The target is a DUF4258 domain-containing protein from Candidatus Thorarchaeota.

Target sequence: MIIFTKHALERMKQRAITRDEVIQVLSTSKERMTDSLGHSSAQMDSNGKILRVFFVEQDGNIVVITAYRTSKIKYRKT

Starting nanobody, numbered sequentially along the chain: EVQLLESGGGLVQPGGSLRLSCAASGRTFGIIVMAWFRQAPGKERELVSEIFSNGDTDYADSVKGRFTISRDNSKNTLYLQMNSLKPEDTAVYYCNAYSLRGLREPEYWGQGTLVTVSS

Predicted starting complex, target first:
Amino acid sequence: MIIFTKHALERMKQRAITRDEVIQVLSTSKERMTDSLGHSSAQMDSNGKILRVFFVEQDGNIVVITAYRTSKIKYRKT
Amino acid sequence: EVQLLESGGGLVQPGGSLRLSCAASGRTFGIIVMAWFRQAPGKERELVSEIFSNGDTDYADSVKGRFTISRDNSKNTLYLQMNSLKPEDTAVYYCNAYSLRGLREPEYWGQGTLVTVSS
């Protein structure tokens, strides 16, 4: 189950990112990373930019912390 | 609980630089996102930049390339390096910290530090 935090919803509104876009990244992305603290990111190409989602997993749920678009080269696949 | 204390604001000429600091104390280990916001007179408070616990950063378009957010985990201190300052950067700058505890989302704010960019 995907839970959107109040923080995530506020940032998505400011950045014009929809819930459906975030769900698409989380359901189909093959580019995921989880750090040693359990904090995860997933990304997908979108309109010449990268849509990144920052989330944690709690009690079998994906809890979305934020989402943002970036063109930074460090996030491109290689 | 978390306490945030900003410093480094002041008066600077256009094109100048300032570095803002925000010292965090208290139960800081649960903080997932730290951010800088600003509010100019008569305007809504706006997000300037944020840094996530994994080190990722994001910036408002109006400050990209001029401002750099960073964090020193050993000092529990958030920084905002502001270069090429413009009069439109004049605002009170606020430090913000966000935590997640279960589904509770505690959020903490500093008192603000004034930045004035004027000739």
């Amino acid at each position: 189950m995907i839970i959107f935090t109040k923080h995530a919803l506020e940032r998505m509104k400011q950045r014009a990112i929809t819930r459906d876009e975030v769900i698409q990244v989380l359901s189909t992305s093959k580019e995921r990373m989880t750090d040693s603290l359990g904090h995860s990111s997933a990304q997908m190409d979108s309109n010449g930019k990268i849509l990144r989602v920052f989330f944690v997993e709690q009690d079998g749920n994906i809890v979305v912390i934020t989402a943002y678009r970036t063109s930074k080269i460090k996030y491109r696949k290689t | 609980e978390v306490q945030l204390l900003e410093s480094g604001g002041g008066l600077v000429q256009p094109g100048g630089s300032l570095r803002l600091s925000c010292a965090a104390s208290g139960r800081t280990f649960g903080i997932i996102v730290m951010a800088w916001f600003r509010q100019a007179p008569g305007k809504e408070r706006e997000l300037v930049s944020e840094i996530f616990s994994n080190g990722d950063t994001d910036y408002a378009d109006s400050v990209k390339g001029r401002f750099t957010i960073s964090r020193d985990n050993s000092k529990n201190t958030l920084y905002l390096q502001m270069n090429s300052l413009k009069p439109e950067d004049t605002a009170v700058y606020y430090c913000n910290a966000y935590s997640l505890r279960g589904l509770r989302e505690p959020e903490y704010w500093g008192q603000g530090t004034l930045v004035t960019v004027s000739s």

All structures and outcomes described here were computed, and none was measured by experiment.

## Design 1: D56S + G102M

Variant D56S + G102M behaved as a compromised binder in the predictions, and the starting nanobody remained the parent. In CDR2, D56 had formed a salt bridge with target R52 and a hydrogen bond with target Y68. Serine only grazed target S41 and Y68. In CDR3, methionine stayed as marginal to target Q58 as glycine had been. The lost polar contacts may have mattered, but the two substitutions were not separated.

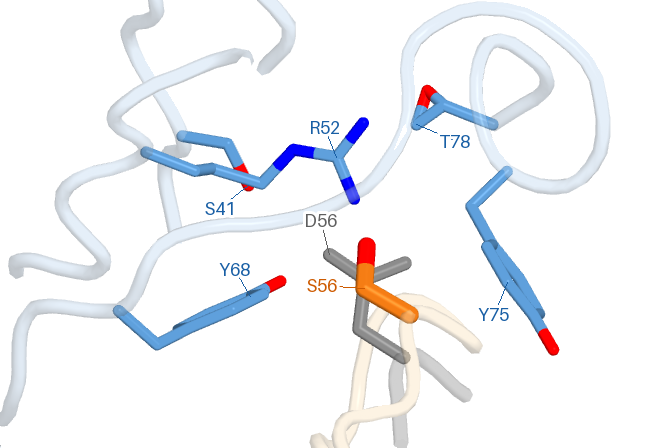
D56S near target R52, Y68 and Y75, with the old side chain gray, the new one orange and target residues blue. Only one of the repeated predictions is pictured each time, with dashes for its possible hydrogen bonds; a bond that most other predictions lack is treated as absent in the text.

## Design 2: D58I + P106S

Modelling D58I + P106S suggested better binding, and this design became the parent. Isoleucine at CDR2 position 58 gave up a salt bridge with target R15 but still lay against target Y68, whose ring is a natural partner for an aliphatic group. CDR3 position 106 made no lasting contact as proline or serine. Elsewhere, the binder's G102 backbone gained a hydrogen bond to target Q58 and its L103 met target V63, while framework L47 left target R11. Neither substitution could be credited alone.

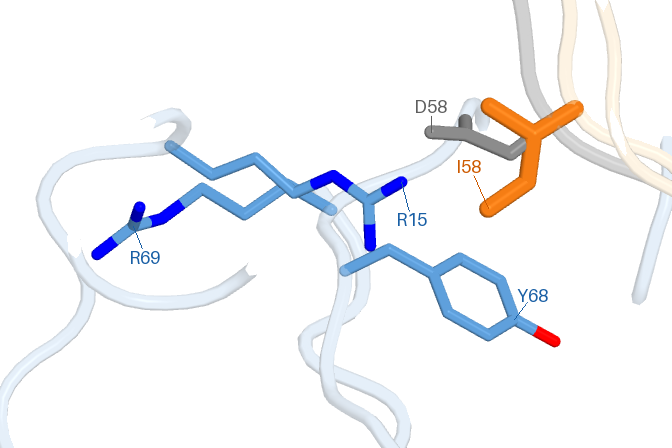
D58I with target R15, Y68 and R69.

## Design 3: Y98F

Y98F was predicted to leave the interaction essentially alone, and the parent was kept. In CDR3, phenylalanine rested against target H7 and I65 just as tyrosine had. The ring therefore appeared to do the work, with little help from the hydroxyl.

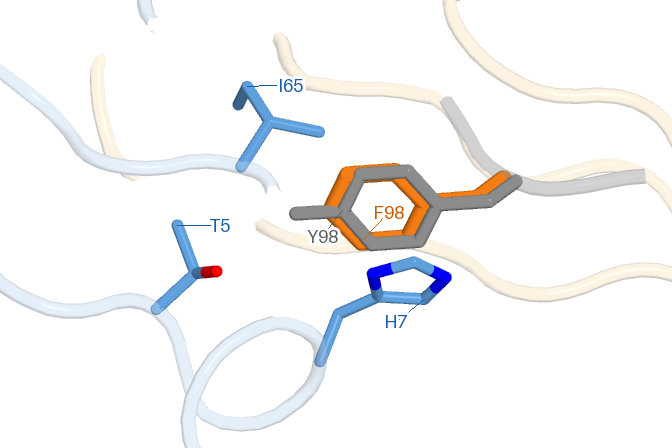
Y98F with target T5, H7 and I65.

## Design 4: V33Y + Y98T

Predicted affinity for V33Y + Y98T went down, so the pair was dropped. V33 in CDR1 had only brushed target H7 and I65, whereas tyrosine pressed against H7 and hydrogen-bonded to target R11. Threonine at 98 lost I65 and scarcely reached H7. Binder I32, F52 and L103 also lost their packing with target F54, Y68 and V63, respectively. A ring at 33 apparently could not stand in for the ring at 98.

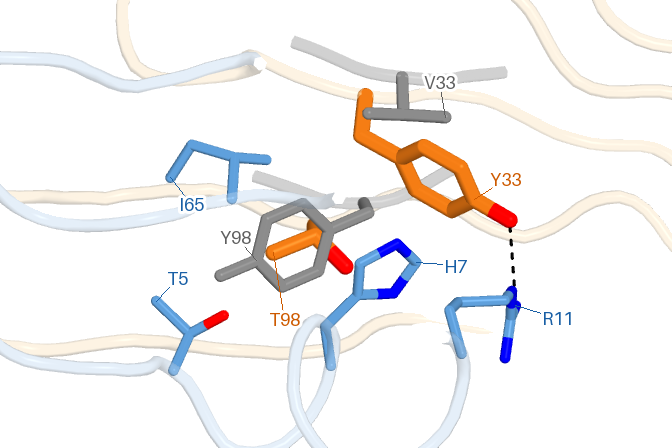
V33Y + Y98T with target H7, R11 and I65.

## Design 5: N54S

Variant N54S was modelled as roughly equivalent to the parent and was not adopted. The CDR2 asparagine had leaned on target F54, while the shorter serine only skimmed that ring and target D35. This contact seemed to contribute little.

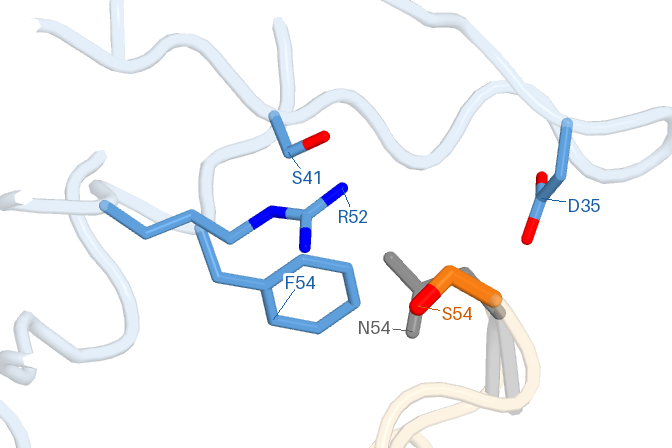
N54S with target D35, R52 and F54.

## Design 6: V33F + F52S

Calculations on V33F + F52S suggested far poorer binding, and the parent stood. F52 in CDR2 had covered target F54, T66 and Y68, of which serine retained only F54. The new ring at 33 contacted target H7, F54, I65 and T66, and binder D56 and T57 gained hydrogen bonds to target Y75 and K72. These additions did not compensate. Crowding at 33, lost nonpolar surface at 52, or both could have been responsible.

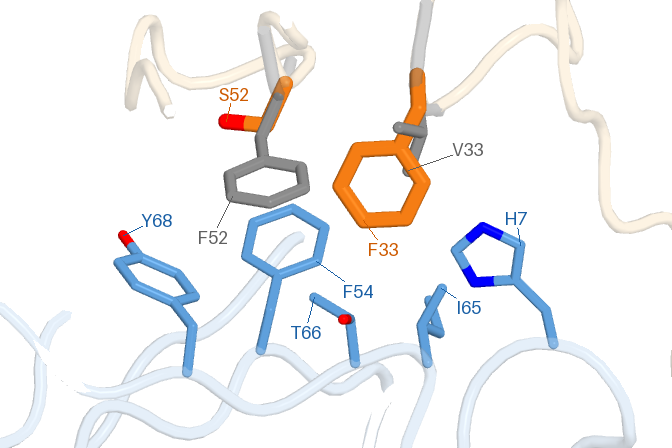
V33F + F52S with target H7, F54, I65, T66 and Y68.

## Design 7: N96Q

N96Q had no appreciable effect on the predicted interaction and was not retained. Either amide at this CDR3 position made only glancing contact with target R11. Binder E107 came close to the like-charged target E10, without an evident net penalty.

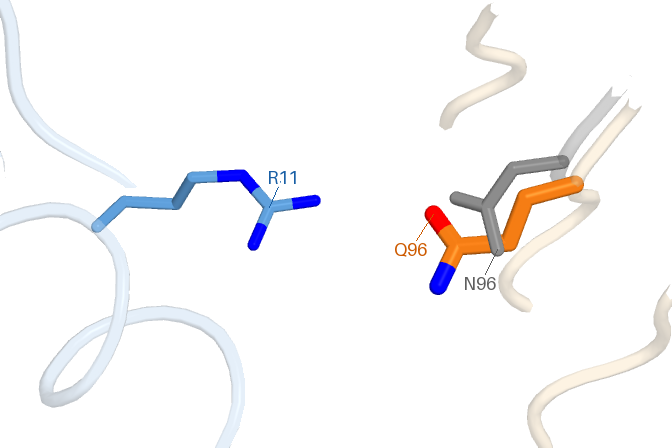
N96Q beside target R11.

## Design 8: N54D + T57R

Predicted affinity for N54D + T57R stayed about the same, as did the choice of parent. Aspartate at 54 kept its contact with target F54 and added a salt bridge to target R52, against which binder D56 now also packed. Arginine at CDR2 position 57 found no steady partner, where threonine had grazed target Y75. The extra ion pair brought no net gain, perhaps because pairing charges means partly stripping them of water.

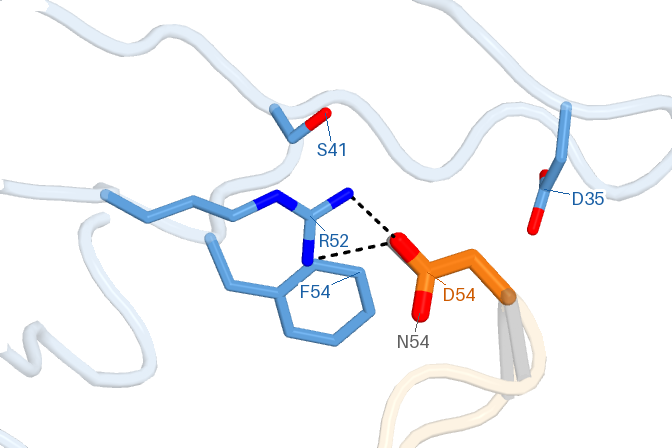
N54D with target D35, R52 and F54.

## Design 9: V33D

Variant V33D emerged from the modelling as a weaker binder and was set aside. Aspartate replaced valine's light contacts with target H7 and I65 by a hydrogen bond to H7. One bond probably could not repay the cost of placing a carboxylate beside this partly nonpolar surface.

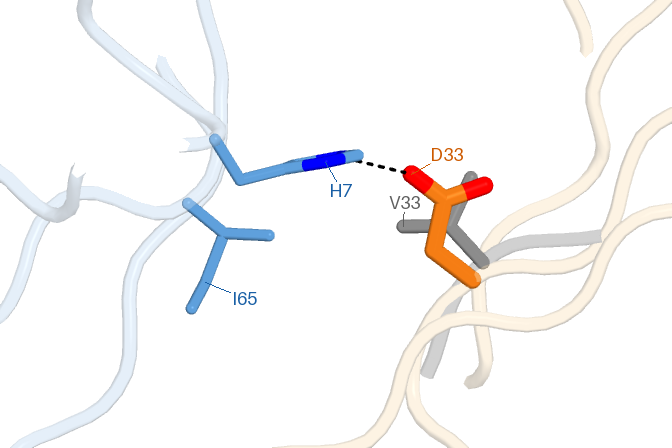
V33D with target H7 and I65.

## Design 10: I32V + Y98N

Modelling I32V + Y98N pointed to poorer binding, and the parent was unchanged. I32 in CDR1 had spanned target H39, F54 and I65, but valine reached only I65. Asparagine at 98 touched and hydrogen-bonded to target H7 while losing I65. Binder E50 also gained a hydrogen bond to H7, and binder L103 left target V63. New polar bonds seemed a poor exchange for nonpolar packing, although the loss could not be assigned to one position.

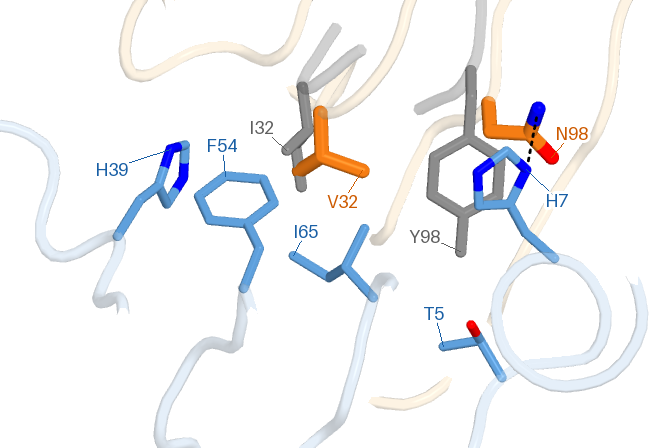
I32V + Y98N with target H7, H39, F54 and I65.

## Design 11: G30S + E107W

G30S + E107W was predicted to strengthen the interaction, and both substitutions passed into the new parent. CDR1 position 30 had no stable contact before or after. E107 in CDR3 had also lacked one, but tryptophan lay against K6 and H7 in a target helix, and binder L47 regained target R11. An indole suits both a lysine's aliphatic stem and a histidine ring, making it the likelier contributor, though it was not tested alone.

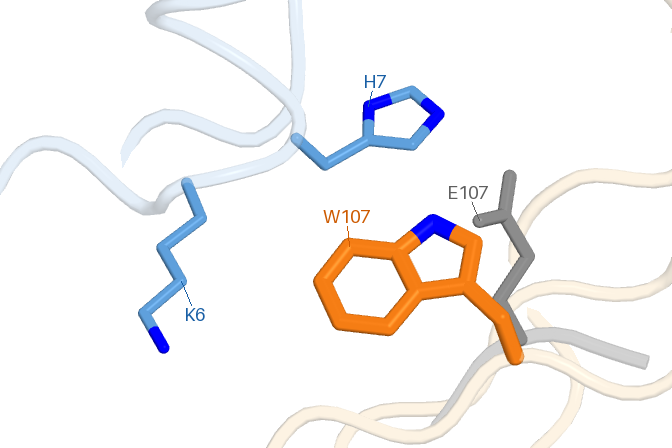
E107W with target K6 and H7.

## Design 12: Y98Q + L100N

Predicted affinity for Y98Q + L100N fell sharply, and the pair was discarded. The binder shifted on the target. Glutamine at 98 left target H7 and I65 for target F54 and Y68, hydrogen-bonding to the latter. CDR3 residue L100 had lightly touched target V56, Q58, V63 and I65, whereas asparagine settled on I65. Binder E105 gained packing with H7, but binder L47 and E50 lost theirs with target R11, and binder D56 with Y68. Nonpolar CDR3 side chains may have helped hold the original orientation.

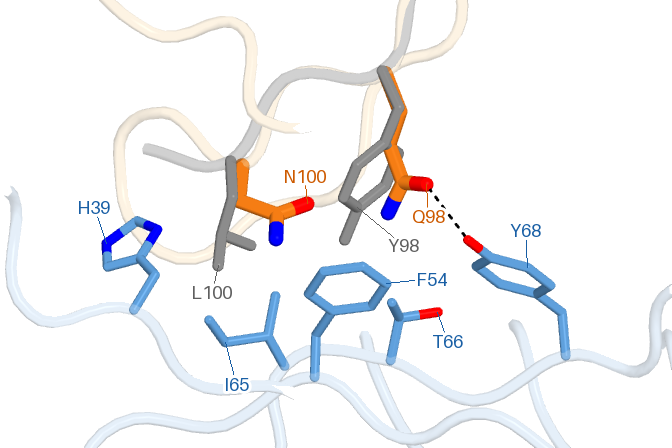
Y98Q + L100N with target F54, I65 and Y68, the old binder superimposed on the new pose.

## Design 13: F52L

Variant F52L behaved as an improved binder in the calculations and became the parent. Leucine kept the contacts with target F54 and T66 but released target Y68. Nearby, binder D56 gained a hydrogen bond to target Y75, and binder T57 bonded to target K72 through both backbone and side chain. A smaller hydrophobic group plausibly let CDR2 settle more closely. The same partners had paired up with V33F + F52S, so those bonds alone did not ensure a gain.

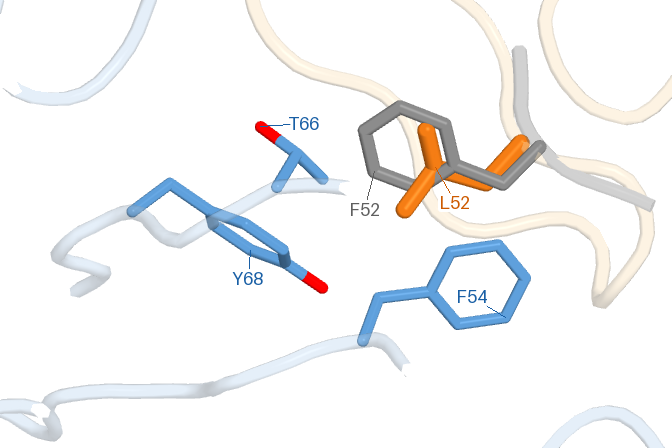
F52L with target F54, T66 and Y68.

## Design 14: V33F

Modelling V33F alone suggested much poorer binding, so valine stayed. The ring kept valine's contact with target H7 and added target I65, while binder I58 gained target R15. The contacts did not explain the loss. Together with the tyrosine and aspartate variants, however, the result implied that position 33 suited a small, uncharged side chain.

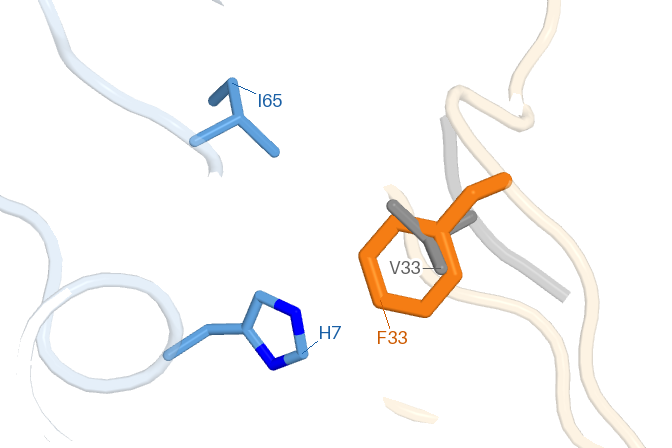
V33F with target H7 and I65.

## Design 15: L52V + N54D

L52V + N54D was predicted to weaken the interaction and was not carried forward. Valine held on to target F54 but no longer reached target T66. Aspartate at 54 again contacted F54 and formed a salt bridge with target R52. Because N54D had been tolerated in an earlier pair, valine's shorter reach was the more probable cause.

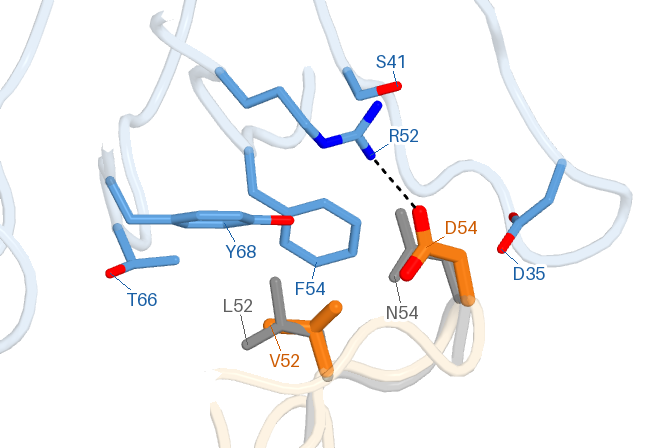
L52V + N54D with target R52, F54 and T66.

## Design 16: D56F

Predicted affinity for D56F held roughly level, and the parent was retained. Aspartate had formed a salt bridge with target R52 and both packed and hydrogen-bonded with target Y68 and Y75. Phenylalanine simply lay against R52, and binder T57 lost its bonds to target K72. The polar network was thus replaceable, possibly because an aromatic face can pair with arginine in a way that serine could not.

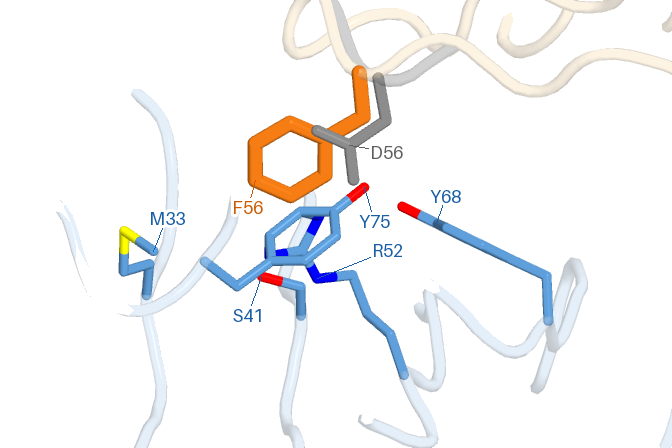
D56F with target R52, Y68 and Y75.

## Design 17: G102N

Variant G102N was computed to bind about as well as the parent, which was kept. Glycine had hydrogen-bonded to target Q58 through its backbone. Asparagine also bonded to Q58, and binder L103 gained contact with it. One hydrogen bond appeared merely to have replaced another.

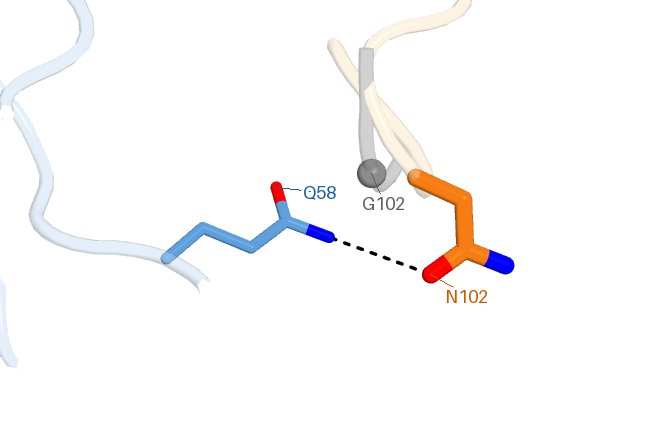
G102N beside target Q58.

## Design 18: E105S + W107K

Calculations on E105S + W107K indicated poorer binding, and neither substitution was kept. E105 in CDR3 had rested on target T5 and K6 and hydrogen-bonded to the backbone of target K6 and H7, as carboxylates often do at the start of a helix. Serine made no lasting contact. Lysine at 107 traded packing on K6 and H7 for a salt bridge with target E10, and binder I32 regained target H39. These gains apparently fell short of replacing two holds on the helix.

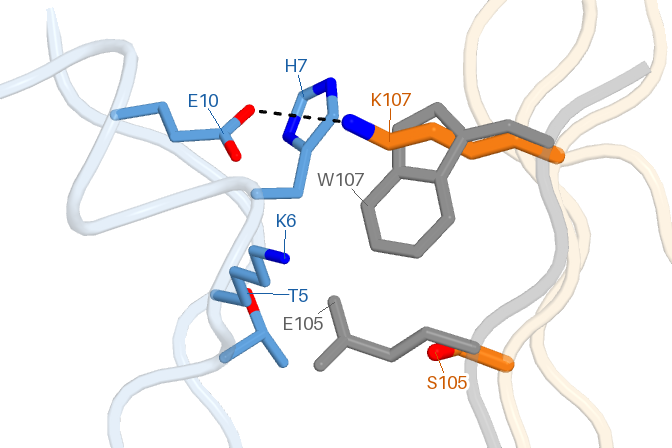
E105S + W107K with target T5, K6, H7 and E10.

## What the predictions favored

The best design overall was design 13, which carried G30S + F52L + D58I + P106S + E107W and was predicted to bind far better than the starting nanobody.

Final sequence: EVQLLESGGGLVQPGGSLRLSCAASGRTFSIIVMAWFRQAPGKERELVSEILSNGDTIYADSVKGRFTISRDNSKNTLYLQMNSLKPEDTAVYYCNAYSLRGLRESWYWGQGTLVTVSS

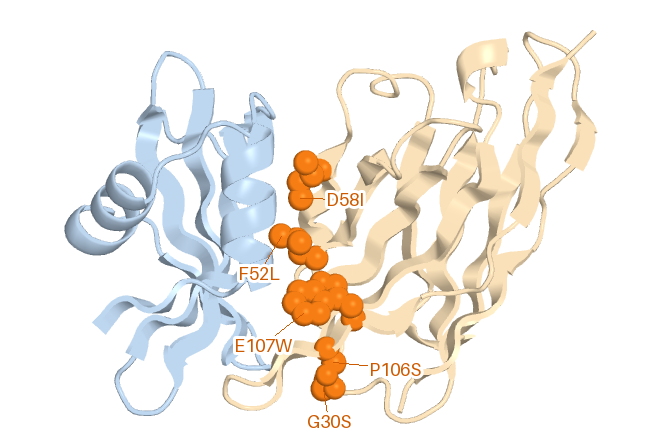
The final complex, with the target pale blue, the binder pale orange and the side chains that differ from the start as orange spheres.

On the target's strands, the predictions favored hydrophobic side chains of moderate size: binder I32 against F54 and I65, L52 against F54 and T66, I58 against Y68, and L103 against I3 and V63. Around target K6 and H7, they favored aromatic rings at binder positions 98 and 107, a small valine at 33, and E105 bonded to the helix backbone. Binder E50 paired with target R11 and R15, and S53 with target H39, though neither was varied. Binder positions 54, 56, 96 and 102 accepted alternatives.

The predictions disfavored an aromatic or acidic residue at binder position 33, as well as combinations that put a nonaromatic polar residue at 98, shortened 32, made 52 smaller than leucine, or removed E105 and W107. Added salt bridges and hydrogen bonds did not reliably help, and well-fitted packing appeared to matter more.